Side-chain replacements in an antibody Fv modelled against a DUF4288 protein

A lysine on a helix of the target, a DUF4288 domain-containing protein from Bacillaceae, lay where the heavy and light chains of the starting antibody Fv converged. The site extended from that helix to neighbouring helices and a strand. All structures and binding outcomes described here were predicted, and none was measured.

Target sequence (possibly one domain of the protein): MYNWLSIKVVANQRQDDQAAQDTYEFFHDILTEDHLVSDLSVEVSHEYYVVHYRQNGEEDSKKFPVELIEALLTSIENEPKYNHQ

Starting design: VH: QVQLVQSGAEVKKPGASVKVSCKASGYTSTKYYINWVRQAPGQGLEWMGLIEPKNNIKNYAQKLQGRVTMTTDTSTSTAYMELRSLRSDDTAVYYCARLEKGNNKDYWGQGTLVTVSS VL: DIQMTQSPSSLSASVGDRVTITCKASQNVGNSLGWYQQKPGKAPKRLIYSASSLDSGVPSRFSGSGSGTEFTLTISNLQPEDFATYYCQQHYGFRVTFGQGTKLEIK

This is the structural model for those sequences.
């Protein structure tokens, strides 16, 4: 769940970055096909991302600090090699 | 030519629900997120949420969580926004939009006026 | 939620003037900020993306600057078609917030 959300934030921010899109789809397929997660939605507050999902017939959620989830995006946005066209 | 064409104006009573449609054309509708934005008379723009059509991922504005549902029908390239338990302060023009974060252009629907009155 | 505060709420100016509208974010949003123009009865139109990049077809008299928490839209040599309401919009990660708007009126 953490890896999926972390890369989803990157892919959402960098919609023209094909490498980010491909990585997001890879983790999305692992989550939905290998771990049988469905009905994904994301809620964001001041301090937390909350992912709502269904697995094994049960609805559940996981909560992650915003700073933790956005750390990868911040790292990529500050790294020159990822910002070359 | 990219176009987002919305359903017509609606008048509702408090407590009812409204479902606004947004038909996309001129691009591959599953590739791009559809955002919903509303504007009460004389007020500013308020983002309501978005949906990623390909993977059916939704992100709703926190204050609307529980009252709003966003869906897509990829076979007709149509997005839907349903707002339940309507109140008079939900009176607004509702826009669907393809909001972009980079060089790609934004595209907006023409807006749908929803009036909630007793 | 990230709060976006615009100033001023309204201003009056003449054709040919230079005006400045500011936007302050409650948290660092990097350069994930756009500027929108809206005329009465019309959908908003994006002018600036990534804080300072001019959208295609937008006149060069529009310019944006800033990063992090403070951003500025400048309109030089105002034209009659520039009298409208202007909004900033942040879109860092999954969070999207519009400023409350700045109404630019003809003096």
């Amino acid at each position: 769940m953490y890896n999926w959300l972390s890369i989803k934030v990157v892919a959402n921010q960098r919609q023209d970055d094909q490498a980010a899109q491909d990585t997001y789809e890879f983790f999305h397929d692992i989550l939905t096909e290998d771990h049988l997660v469905s009905d994904l939605s994301v809620e964001v507050s001041h301090e937390y991302y909350v992912v709502h999902y269904r697995q094994n017939g049960e609805e559940d959620s996981k909560k992650f600090p915003v700073e933790l989830i956005e750390a990868l995006l911040t790292s990529i946005e500050n790294e020159p090699k990822y910002n070359h066209q | 030519q990219v176009q987002l064409v919305q359903s017509g104006a609606e008048v509702k009573k408090p407590g009812a629900s409204v479902k606004v449609s947004c038909k996309a054309s001129g691009y591959t509708s599953t590739k791009y997120y559809i955002n919903w934005v509303r504007q009460a008379p004389g007020q500013g723009l308020e983002w309501m949420g978005l949906i990623e059509p390909k993977n059916n991922i939704k992100n709703y504005a926190q204050k609307l969580q529980g009252r709003v549902t966003m869906t897509t029908d990829t076979s007709t390239s149509t997005a839907y926004m349903e707002l339940r338990s309507l109140r008079s302060d939900d009176t607004a023009v509702y826009y669907c939009a393809r909001l972009e974060k980079g060089n790609n252009k934004d595209y907006w629907g023409q807006g749908t006026l929803v009036t909630v009155s007793s | 939620d990230i709060q976006m505060t615009q100033s001023p709420s309204s201003l009056s100016a003449s054709v040919g003037d230079r005006v400045t509208i500011t936007c302050k974010a409650s948290q660092n949003v990097g350069n994930s900020l756009g500027w929108y123009q809206q005329k009465p009865g019309k959908a908003p139109k994006r002018l600036i993306y990534s804080a300072s990049s001019l959208d295609s077809g937008v006149p060069s008299r529009f310019s944006g600057s800033g990063s992090g928490t403070e951003f500025t839209l400048t309109i030089s040599n105002l034209q009659p078609e520039d009298f409208a309401t202007y909004y900033c919009q942040q879109h860092y990660g999954f969070r999207v917030t519009f400023g409350q708007g700045t109404k630019l009126e003809i003096k």

Residues were numbered sequentially along each chain, without an antibody numbering scheme. The lysine, target Lys8, formed a salt bridge with heavy-chain Glu52 and a hydrogen bond with heavy-chain Tyr33, and it packed against light-chain Phe94. Each variant was built on the best design so far, the incumbent, and compared with it.

(1) The variant bearing light-chain Gln27Glu/Tyr92Thr/Gly93Val was predicted to underperform the starting design by a wide margin. In CDR-L3, Tyr92 had packed against target Glu70 and Leu73 and hydrogen-bonded to Thr74, while the Gly93 backbone had bonded to target Asn12 and Gln13. Gln27 had no stable contact. The variant could not be placed reliably on the target. Loss of the ring or crowding by the branched valine may have contributed.

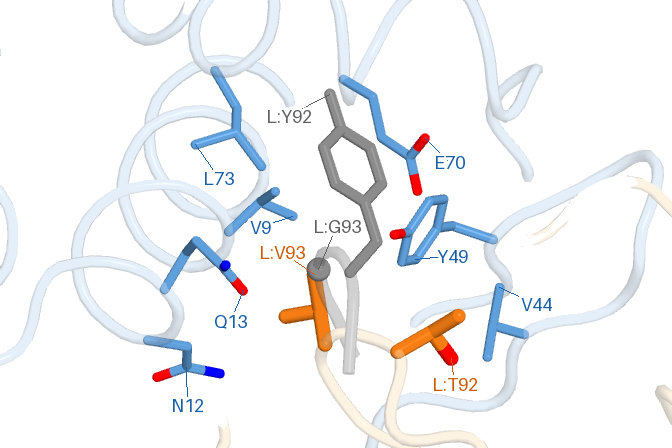
Light-chain Gly93Val and Tyr92Thr near target Asn12, Gln13, Glu70 and Leu73, with old side chains in gray, new ones in orange and target residues in blue. Here and below, any dashes link polar atoms that lie close in one sampled model; the text follows the consensus of the predictions, so the two can differ.

(2) After light-chain His91Gln, the predicted affinity was about the same. Both side chains at this CDR-L3 position only grazed target Gln13, which suggested that the imidazole contributed little. The starting design was retained.

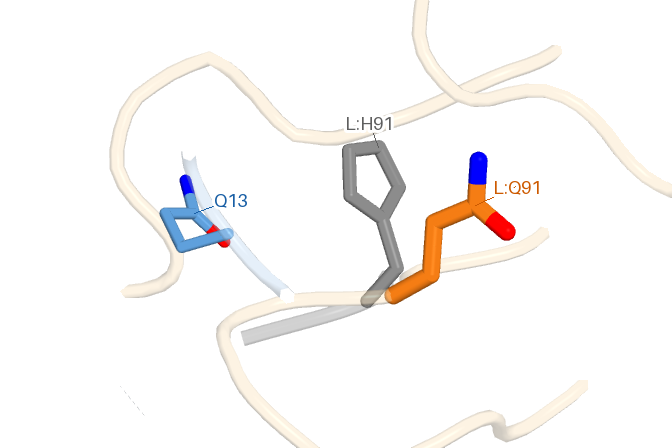
Light-chain His91Gln beside target Gln13.

(3) With heavy-chain Glu52Thr and light-chain Gln27Asn/Arg95Met, the Fv was expected to bind far less tightly, and its pose was uncertain. Glu52 in CDR-H2 had paired with target Lys8 and hydrogen-bonded to Tyr24. Arg95 in CDR-L3 had paired with target Glu70 and packed on Val44. Neutral replacements could sustain neither salt bridge, but their separate costs were not resolved.

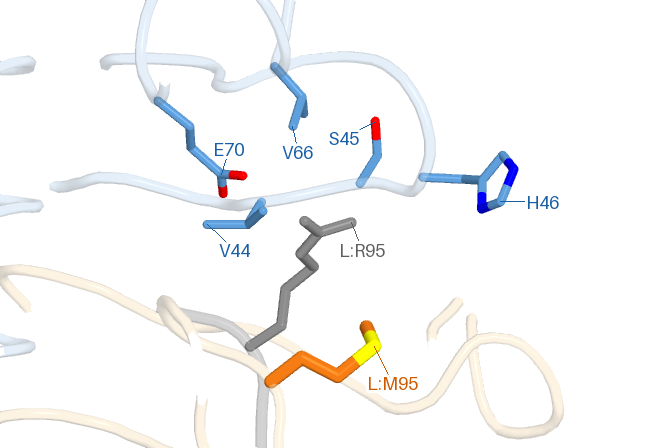
Light-chain Arg95Met near target Val44, Ser45, His46 and Glu70.

(4) Heavy-chain Asn104Asp with light-chain Arg95His was computed to be roughly equivalent to the incumbent and was not kept. His95 still packed on target Val44 but lacked the salt bridge to Glu70, and position 104 in CDR-H3 had no stable contact in either form. Hydrogen bonds to the target backbone appeared from heavy-chain Tyr60 to Val42 and from light-chain Tyr92 to Thr74. The Glu70 salt bridge thus seemed dispensable, or at least replaceable.

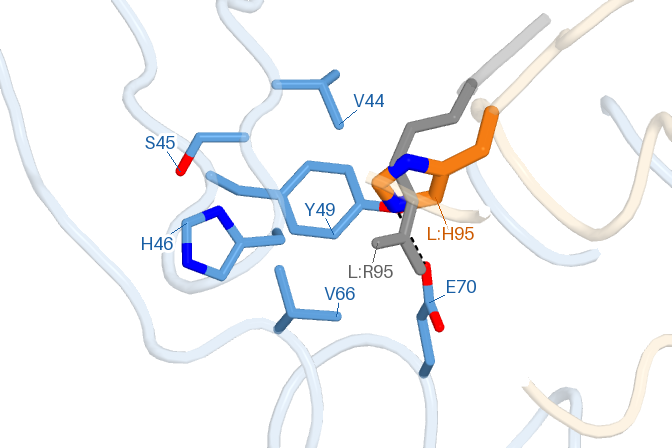
Light-chain Arg95His near target Val44, Tyr49 and Glu70.

(5) Heavy-chain Asn55Asp and light-chain Ser53Asn were introduced, and the predicted outcome was an improvement. In CDR-H2, Asn55 had hydrogen-bonded to target Tyr24 and Glu25 and packed on His28. Asp55 kept the Tyr24 bond, packed on target Trp4 and formed a salt bridge with Lys8, which lost its bond to heavy-chain Tyr33. Position 53 in CDR-L2 remained without stable contact, so a second carboxylate at the lysine was the likelier cause, although it was not tested alone. This variant became the incumbent.

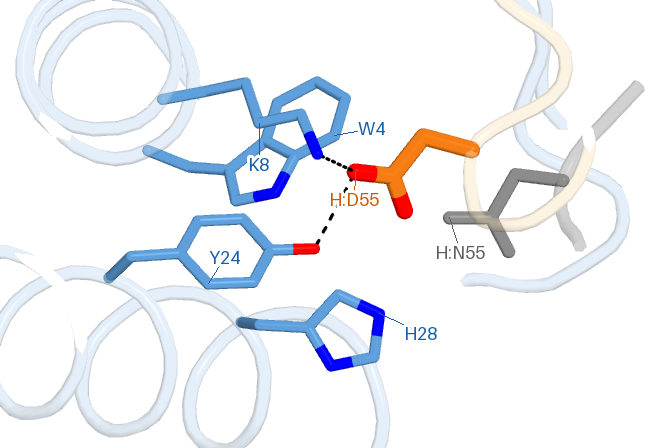
Heavy-chain Asn55Asp among target Trp4, Lys8, Tyr24 and His28, with the old binder laid onto the new pose.

(6) Light-chain His91Asn was probably indistinguishable from the incumbent in modelled binding and was set aside. Residue 91 now bonded to target Gln13 through its backbone, which asparagine did equally well. Light-chain Arg95 gained a hydrogen bond to the backbone of target Ser45 without evident benefit.

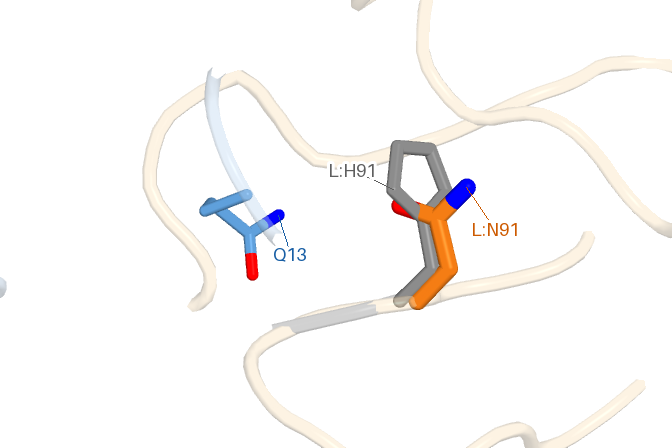
Light-chain His91Asn beside target Gln13.

(7) The variant bearing light-chain Tyr92Leu/Arg95Tyr underperformed the incumbent in the prediction. Tyr92 had packed on target Leu73 and Glu77 and hydrogen-bonded to Thr74, whereas Leu92, lacking both ring and hydroxyl, packed on Gln13 instead. Arg95 had only brushed target Ser45 and His46, and Tyr95 made no lasting contact. The loss at position 92 appeared the larger, but the replacements were not separated.

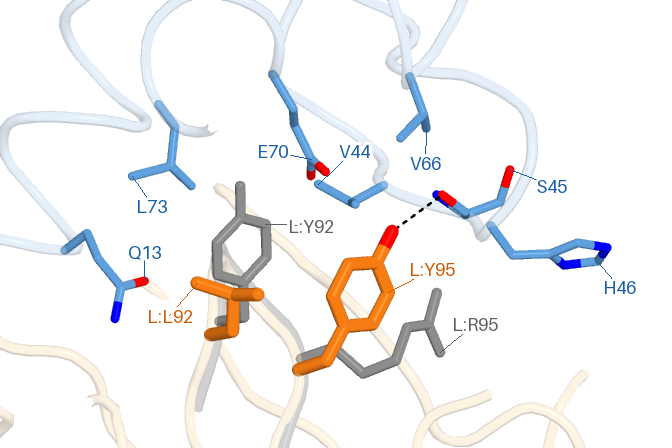
Light-chain Tyr92Leu and Arg95Tyr near target Gln13, His46, Glu70 and Leu73.

(8) After light-chain Gly93Glu, the predicted affinity was much lower, and no dependable pose was obtained. This single replacement showed that position 93 was sensitive. Glycine had brought its backbone within hydrogen-bonding distance of target Asn12 and Gln13, and so close an approach probably accommodated a charged side chain poorly.

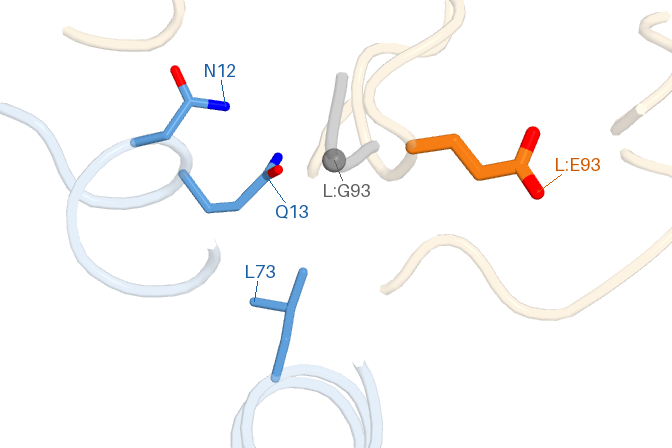
Light-chain Gly93Glu near target Asn12, Gln13 and Leu73, with the variant laid onto the earlier design's pose.

(9) With heavy-chain Tyr33Arg/Glu52Asp and light-chain Asn28His, binding was expected to be much weaker. Asp52, a methylene shorter than glutamate, no longer paired with target Lys8. Arg33 in CDR-H1 kept the hydrogen bond to target Asn12 but not the packing, and light-chain His28 lost the bond to target Asn78. Heavy-chain Lys54 also lost its salt bridge to target Glu25, and heavy-chain Asp55 its packing on Trp4. New bonds to the target backbone at Leu40 and Ser45 evidently did not compensate.

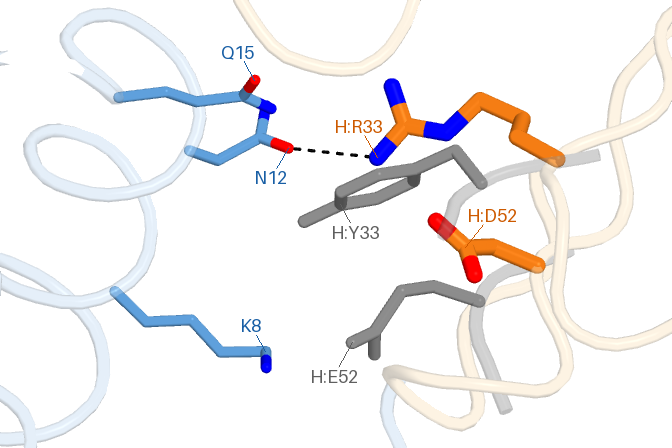
Heavy-chain Tyr33Arg and Glu52Asp near target Lys8, Asn12 and Gln15.

(10) Light-chain Gly30Phe was computed to bind more strongly than the incumbent. Glycine in CDR-L1 had scarcely reached target Glu77, whereas the phenyl ring packed on both Glu77 and Asn78, presumably covering helical surface that had been left open. Heavy-chain Lys54 also gained packing on target His28, and light-chain Arg95 a bond to the target Ser45 backbone. The replacement was carried forward.

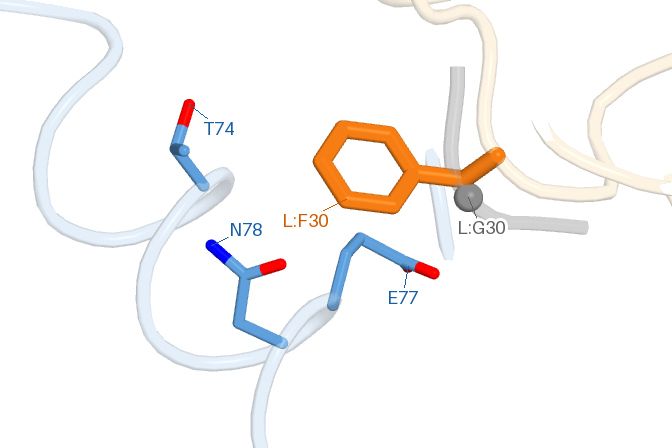
Light-chain Gly30Phe beside target Thr74, Glu77 and Asn78.

(11) Heavy-chain Tyr33Ser and light-chain Ser32Phe/Arg95Lys were introduced, and predicted binding improved. Phe32 in CDR-L1 exchanged the serine's hydrogen bond to target Gln13 for packing on Gln13 and Glu77. Light-chain Phe30 additionally packed on target Thr74, and light-chain Phe94 on Lys8. Ser33 largely withdrew from target Asn12, and Lys95 gave up the bonds to target Ser45 and Glu70. The added aromatic packing plausibly outweighed these losses, though no replacement was isolated. All three entered the incumbent.

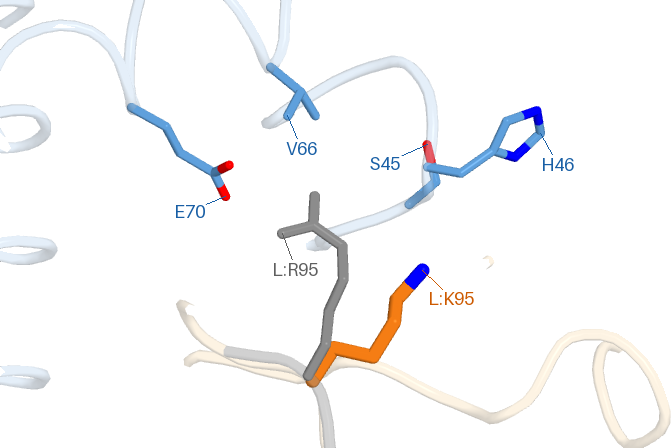
Light-chain Arg95Lys near target Ser45, His46 and Glu70.

(12) Heavy-chain Asn104Ser with light-chain Tyr92Gly/Phe94Ile probably bound far more loosely than the incumbent, and the model gave no trustworthy placement. Phe94 had packed among target Lys8, Val9, Asn12 and Tyr49, and Tyr92 had engaged target Leu73 and Thr74. Since Asn104 had no stable contact, the joint removal of the CDR-L3 rings was the most plausible explanation.

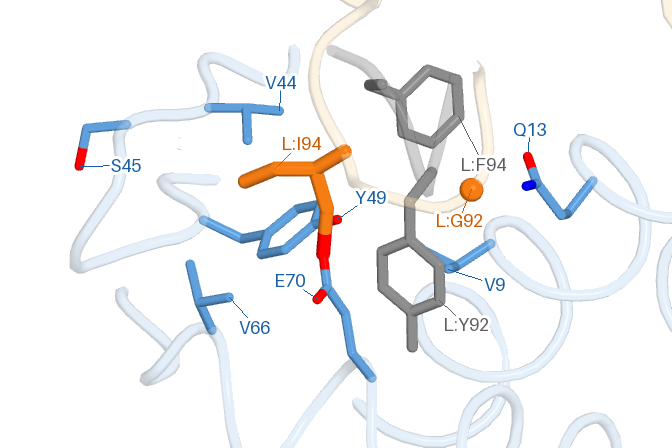
Light-chain Phe94Ile and Tyr92Gly near target Val9, Gln13, Tyr49 and Glu70.

(13) The variant bearing heavy-chain Leu99Lys and light-chain Lys95Tyr was predicted to fall far short of the incumbent. Tyr95 gained packing on target Ser45 and His46 and a bond to the His46 backbone, while position 99 in CDR-H3 had no stable target contact before or after. Heavy-chain Asp55 lost its packing on target Trp4, and heavy-chain Lys101 shifted from target Gln13 to Gln15. These contacts did not explain so large a decline, although a charge at position 99 might have disturbed the Fv itself.

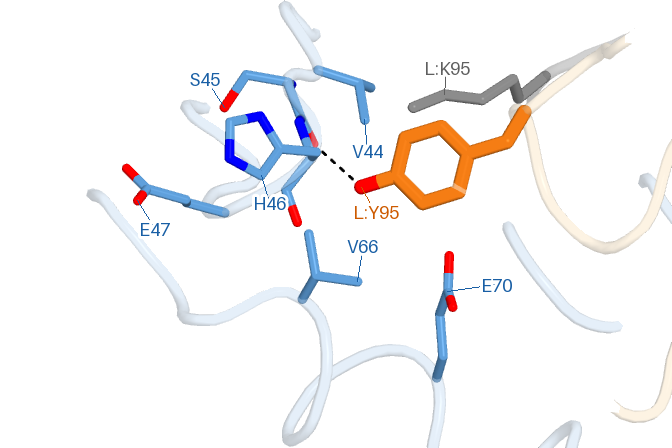
Light-chain Lys95Tyr near target Ser45, His46 and Glu70.

(14) After light-chain Gly93Tyr, the predicted affinity was lower. The tyrosine preserved the backbone bond to target Gln13, packed on Val9, Glu70 and Leu73, and hydrogen-bonded to Thr74, while light-chain Phe30 lost its packing on that threonine. The added contacts therefore brought no net benefit. As with valine and glutamate, a side chain here may have strained a close-fitting loop. Glycine was retained.

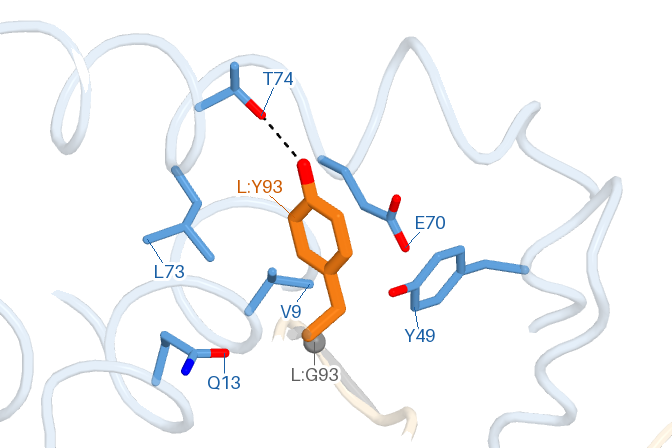
Light-chain Gly93Tyr among target Val9, Gln13, Glu70, Leu73 and Thr74.

(15) With heavy-chain Lys31Leu, the Fv was expected to bind about as tightly as before. Neither residue at this CDR-H1 position made sustained contact with the target, consistent with the indifference to charge. The incumbent was unchanged.

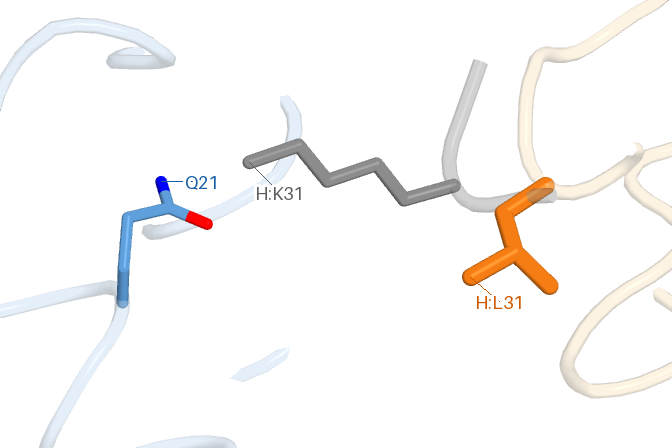
Heavy-chain Lys31Leu near target Gln21.

(16) Heavy-chain Tyr32Arg/Lys101His/Asn103Lys was computed to be comparable to the incumbent and was not adopted. Arg32 packed on target Gln15, which tyrosine had only skimmed. In CDR-H3, His101 extended the lysine's contact with target Gln13 to Asn12 and Gln15, and Lys103 newly engaged target Asp16. Heavy-chain Lys31 also paired with target Glu25. The contacts did not explain the absence of a gain, though polar contacts at an exposed rim may barely repay the water they displace.

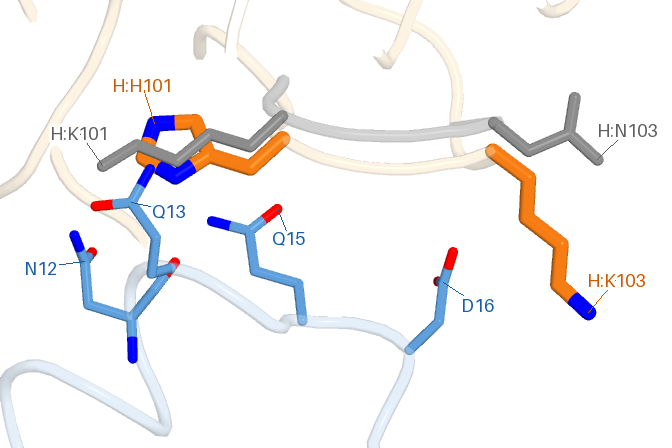
Heavy-chain Lys101His and Asn103Lys near target Asn12, Gln13, Gln15 and Asp16.

(17) Light-chain Phe32Tyr/Lys95Asn was introduced, with essentially no change in predicted binding. Tyr32 preserved the packing on target Gln13 and Glu77 and added a hydrogen bond to Glu77, while light-chain Phe30 lost contact with target Thr74. Asn95 gave up only a marginal contact with target His46. Either ring appeared to suit position 32, and the incumbent was kept.

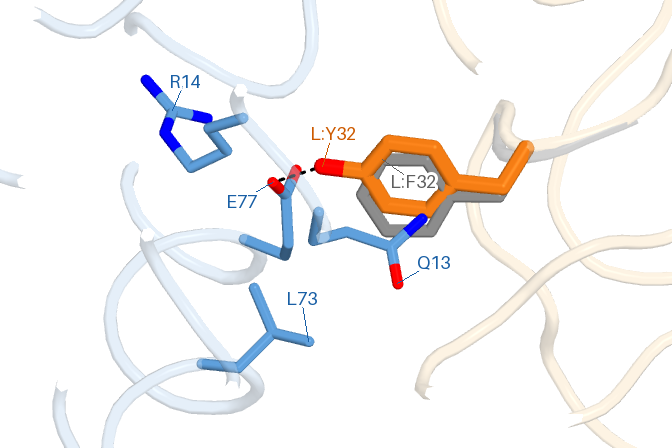
Light-chain Phe32Tyr beside target Gln13, Leu73 and Glu77.

(18) Heavy-chain Lys54Gln/Asp55Tyr with light-chain His91Thr was probably a much weaker binder than the incumbent. Tyr55 packed broadly on target Trp4, Lys8, Tyr24, His28 and Leu40 and made hydrogen bonds, but it could not form the salt bridge to Lys8. Gln54 lost the packing on target Tyr24, whereas Thr91 kept the backbone bond to target Gln13. The result was consistent with charge mattering more than bulk at position 55, though the other replacements may have contributed.

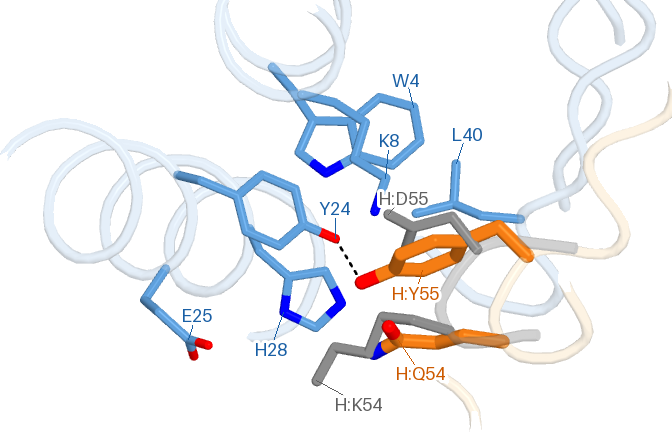
Heavy-chain Asp55Tyr and Lys54Gln among target Trp4, Lys8, Tyr24, His28 and Leu40.

Variant 11 was the best design overall. It carried heavy-chain Tyr33Ser/Asn55Asp and light-chain Gly30Phe/Ser32Phe/Ser53Asn/Arg95Lys, had a confidently modelled interface, and was predicted to bind far better than the starting design.

Final design: VH: QVQLVQSGAEVKKPGASVKVSCKASGYTSTKYSINWVRQAPGQGLEWMGLIEPKDNIKNYAQKLQGRVTMTTDTSTSTAYMELRSLRSDDTAVYYCARLEKGNNKDYWGQGTLVTVSS VL: DIQMTQSPSSLSASVGDRVTITCKASQNVFNFLGWYQQKPGKAPKRLIYSASNLDSGVPSRFSGSGSGTEFTLTISNLQPEDFATYYCQQHYGFKVTFGQGTKLEIK

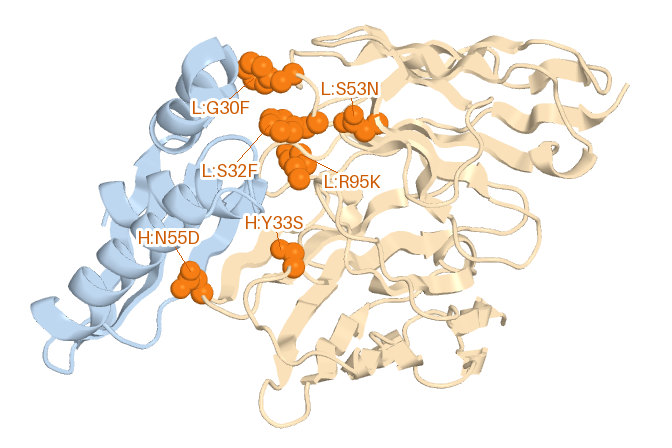
The final complex, with the target in pale blue, the binder in pale orange and side chains that differ from the start as orange spheres.

The predictions favored carboxylates around target Lys8, supplied by glutamate at heavy-chain 52 and aspartate at 55, the latter also meeting target Trp4 and Tyr24. Nearby, the backbone of heavy-chain Asn56 and Lys58 paired with the target strand at Val42 and Val44. In the light chain they favored aromatic rings: Phe30 over target Thr74, Glu77 and Asn78, phenylalanine or tyrosine at 32 over target Gln13 and Glu77, Tyr92 against target Leu73 and Thr74, and Phe94 among target Lys8, Val9, Asn12 and Tyr49. Only Phe30 was shown to help in isolation. Light-chain 93 was best left as glycine, with its backbone bonded to target Gln13.

Light-chain 91 and heavy-chain 31 tolerated the single replacements tried, and light-chain 95 did not appear to need its charge. The predictions disfavored side chains at light-chain 93. With less certainty, because the replacements came in combination, they also disfavored shortening or neutralizing heavy-chain Glu52, replacing heavy-chain Asp55 with a neutral ring, removing the CDR-L3 rings and placing lysine at heavy-chain 99. Additional contacts alone did not reliably improve predicted binding.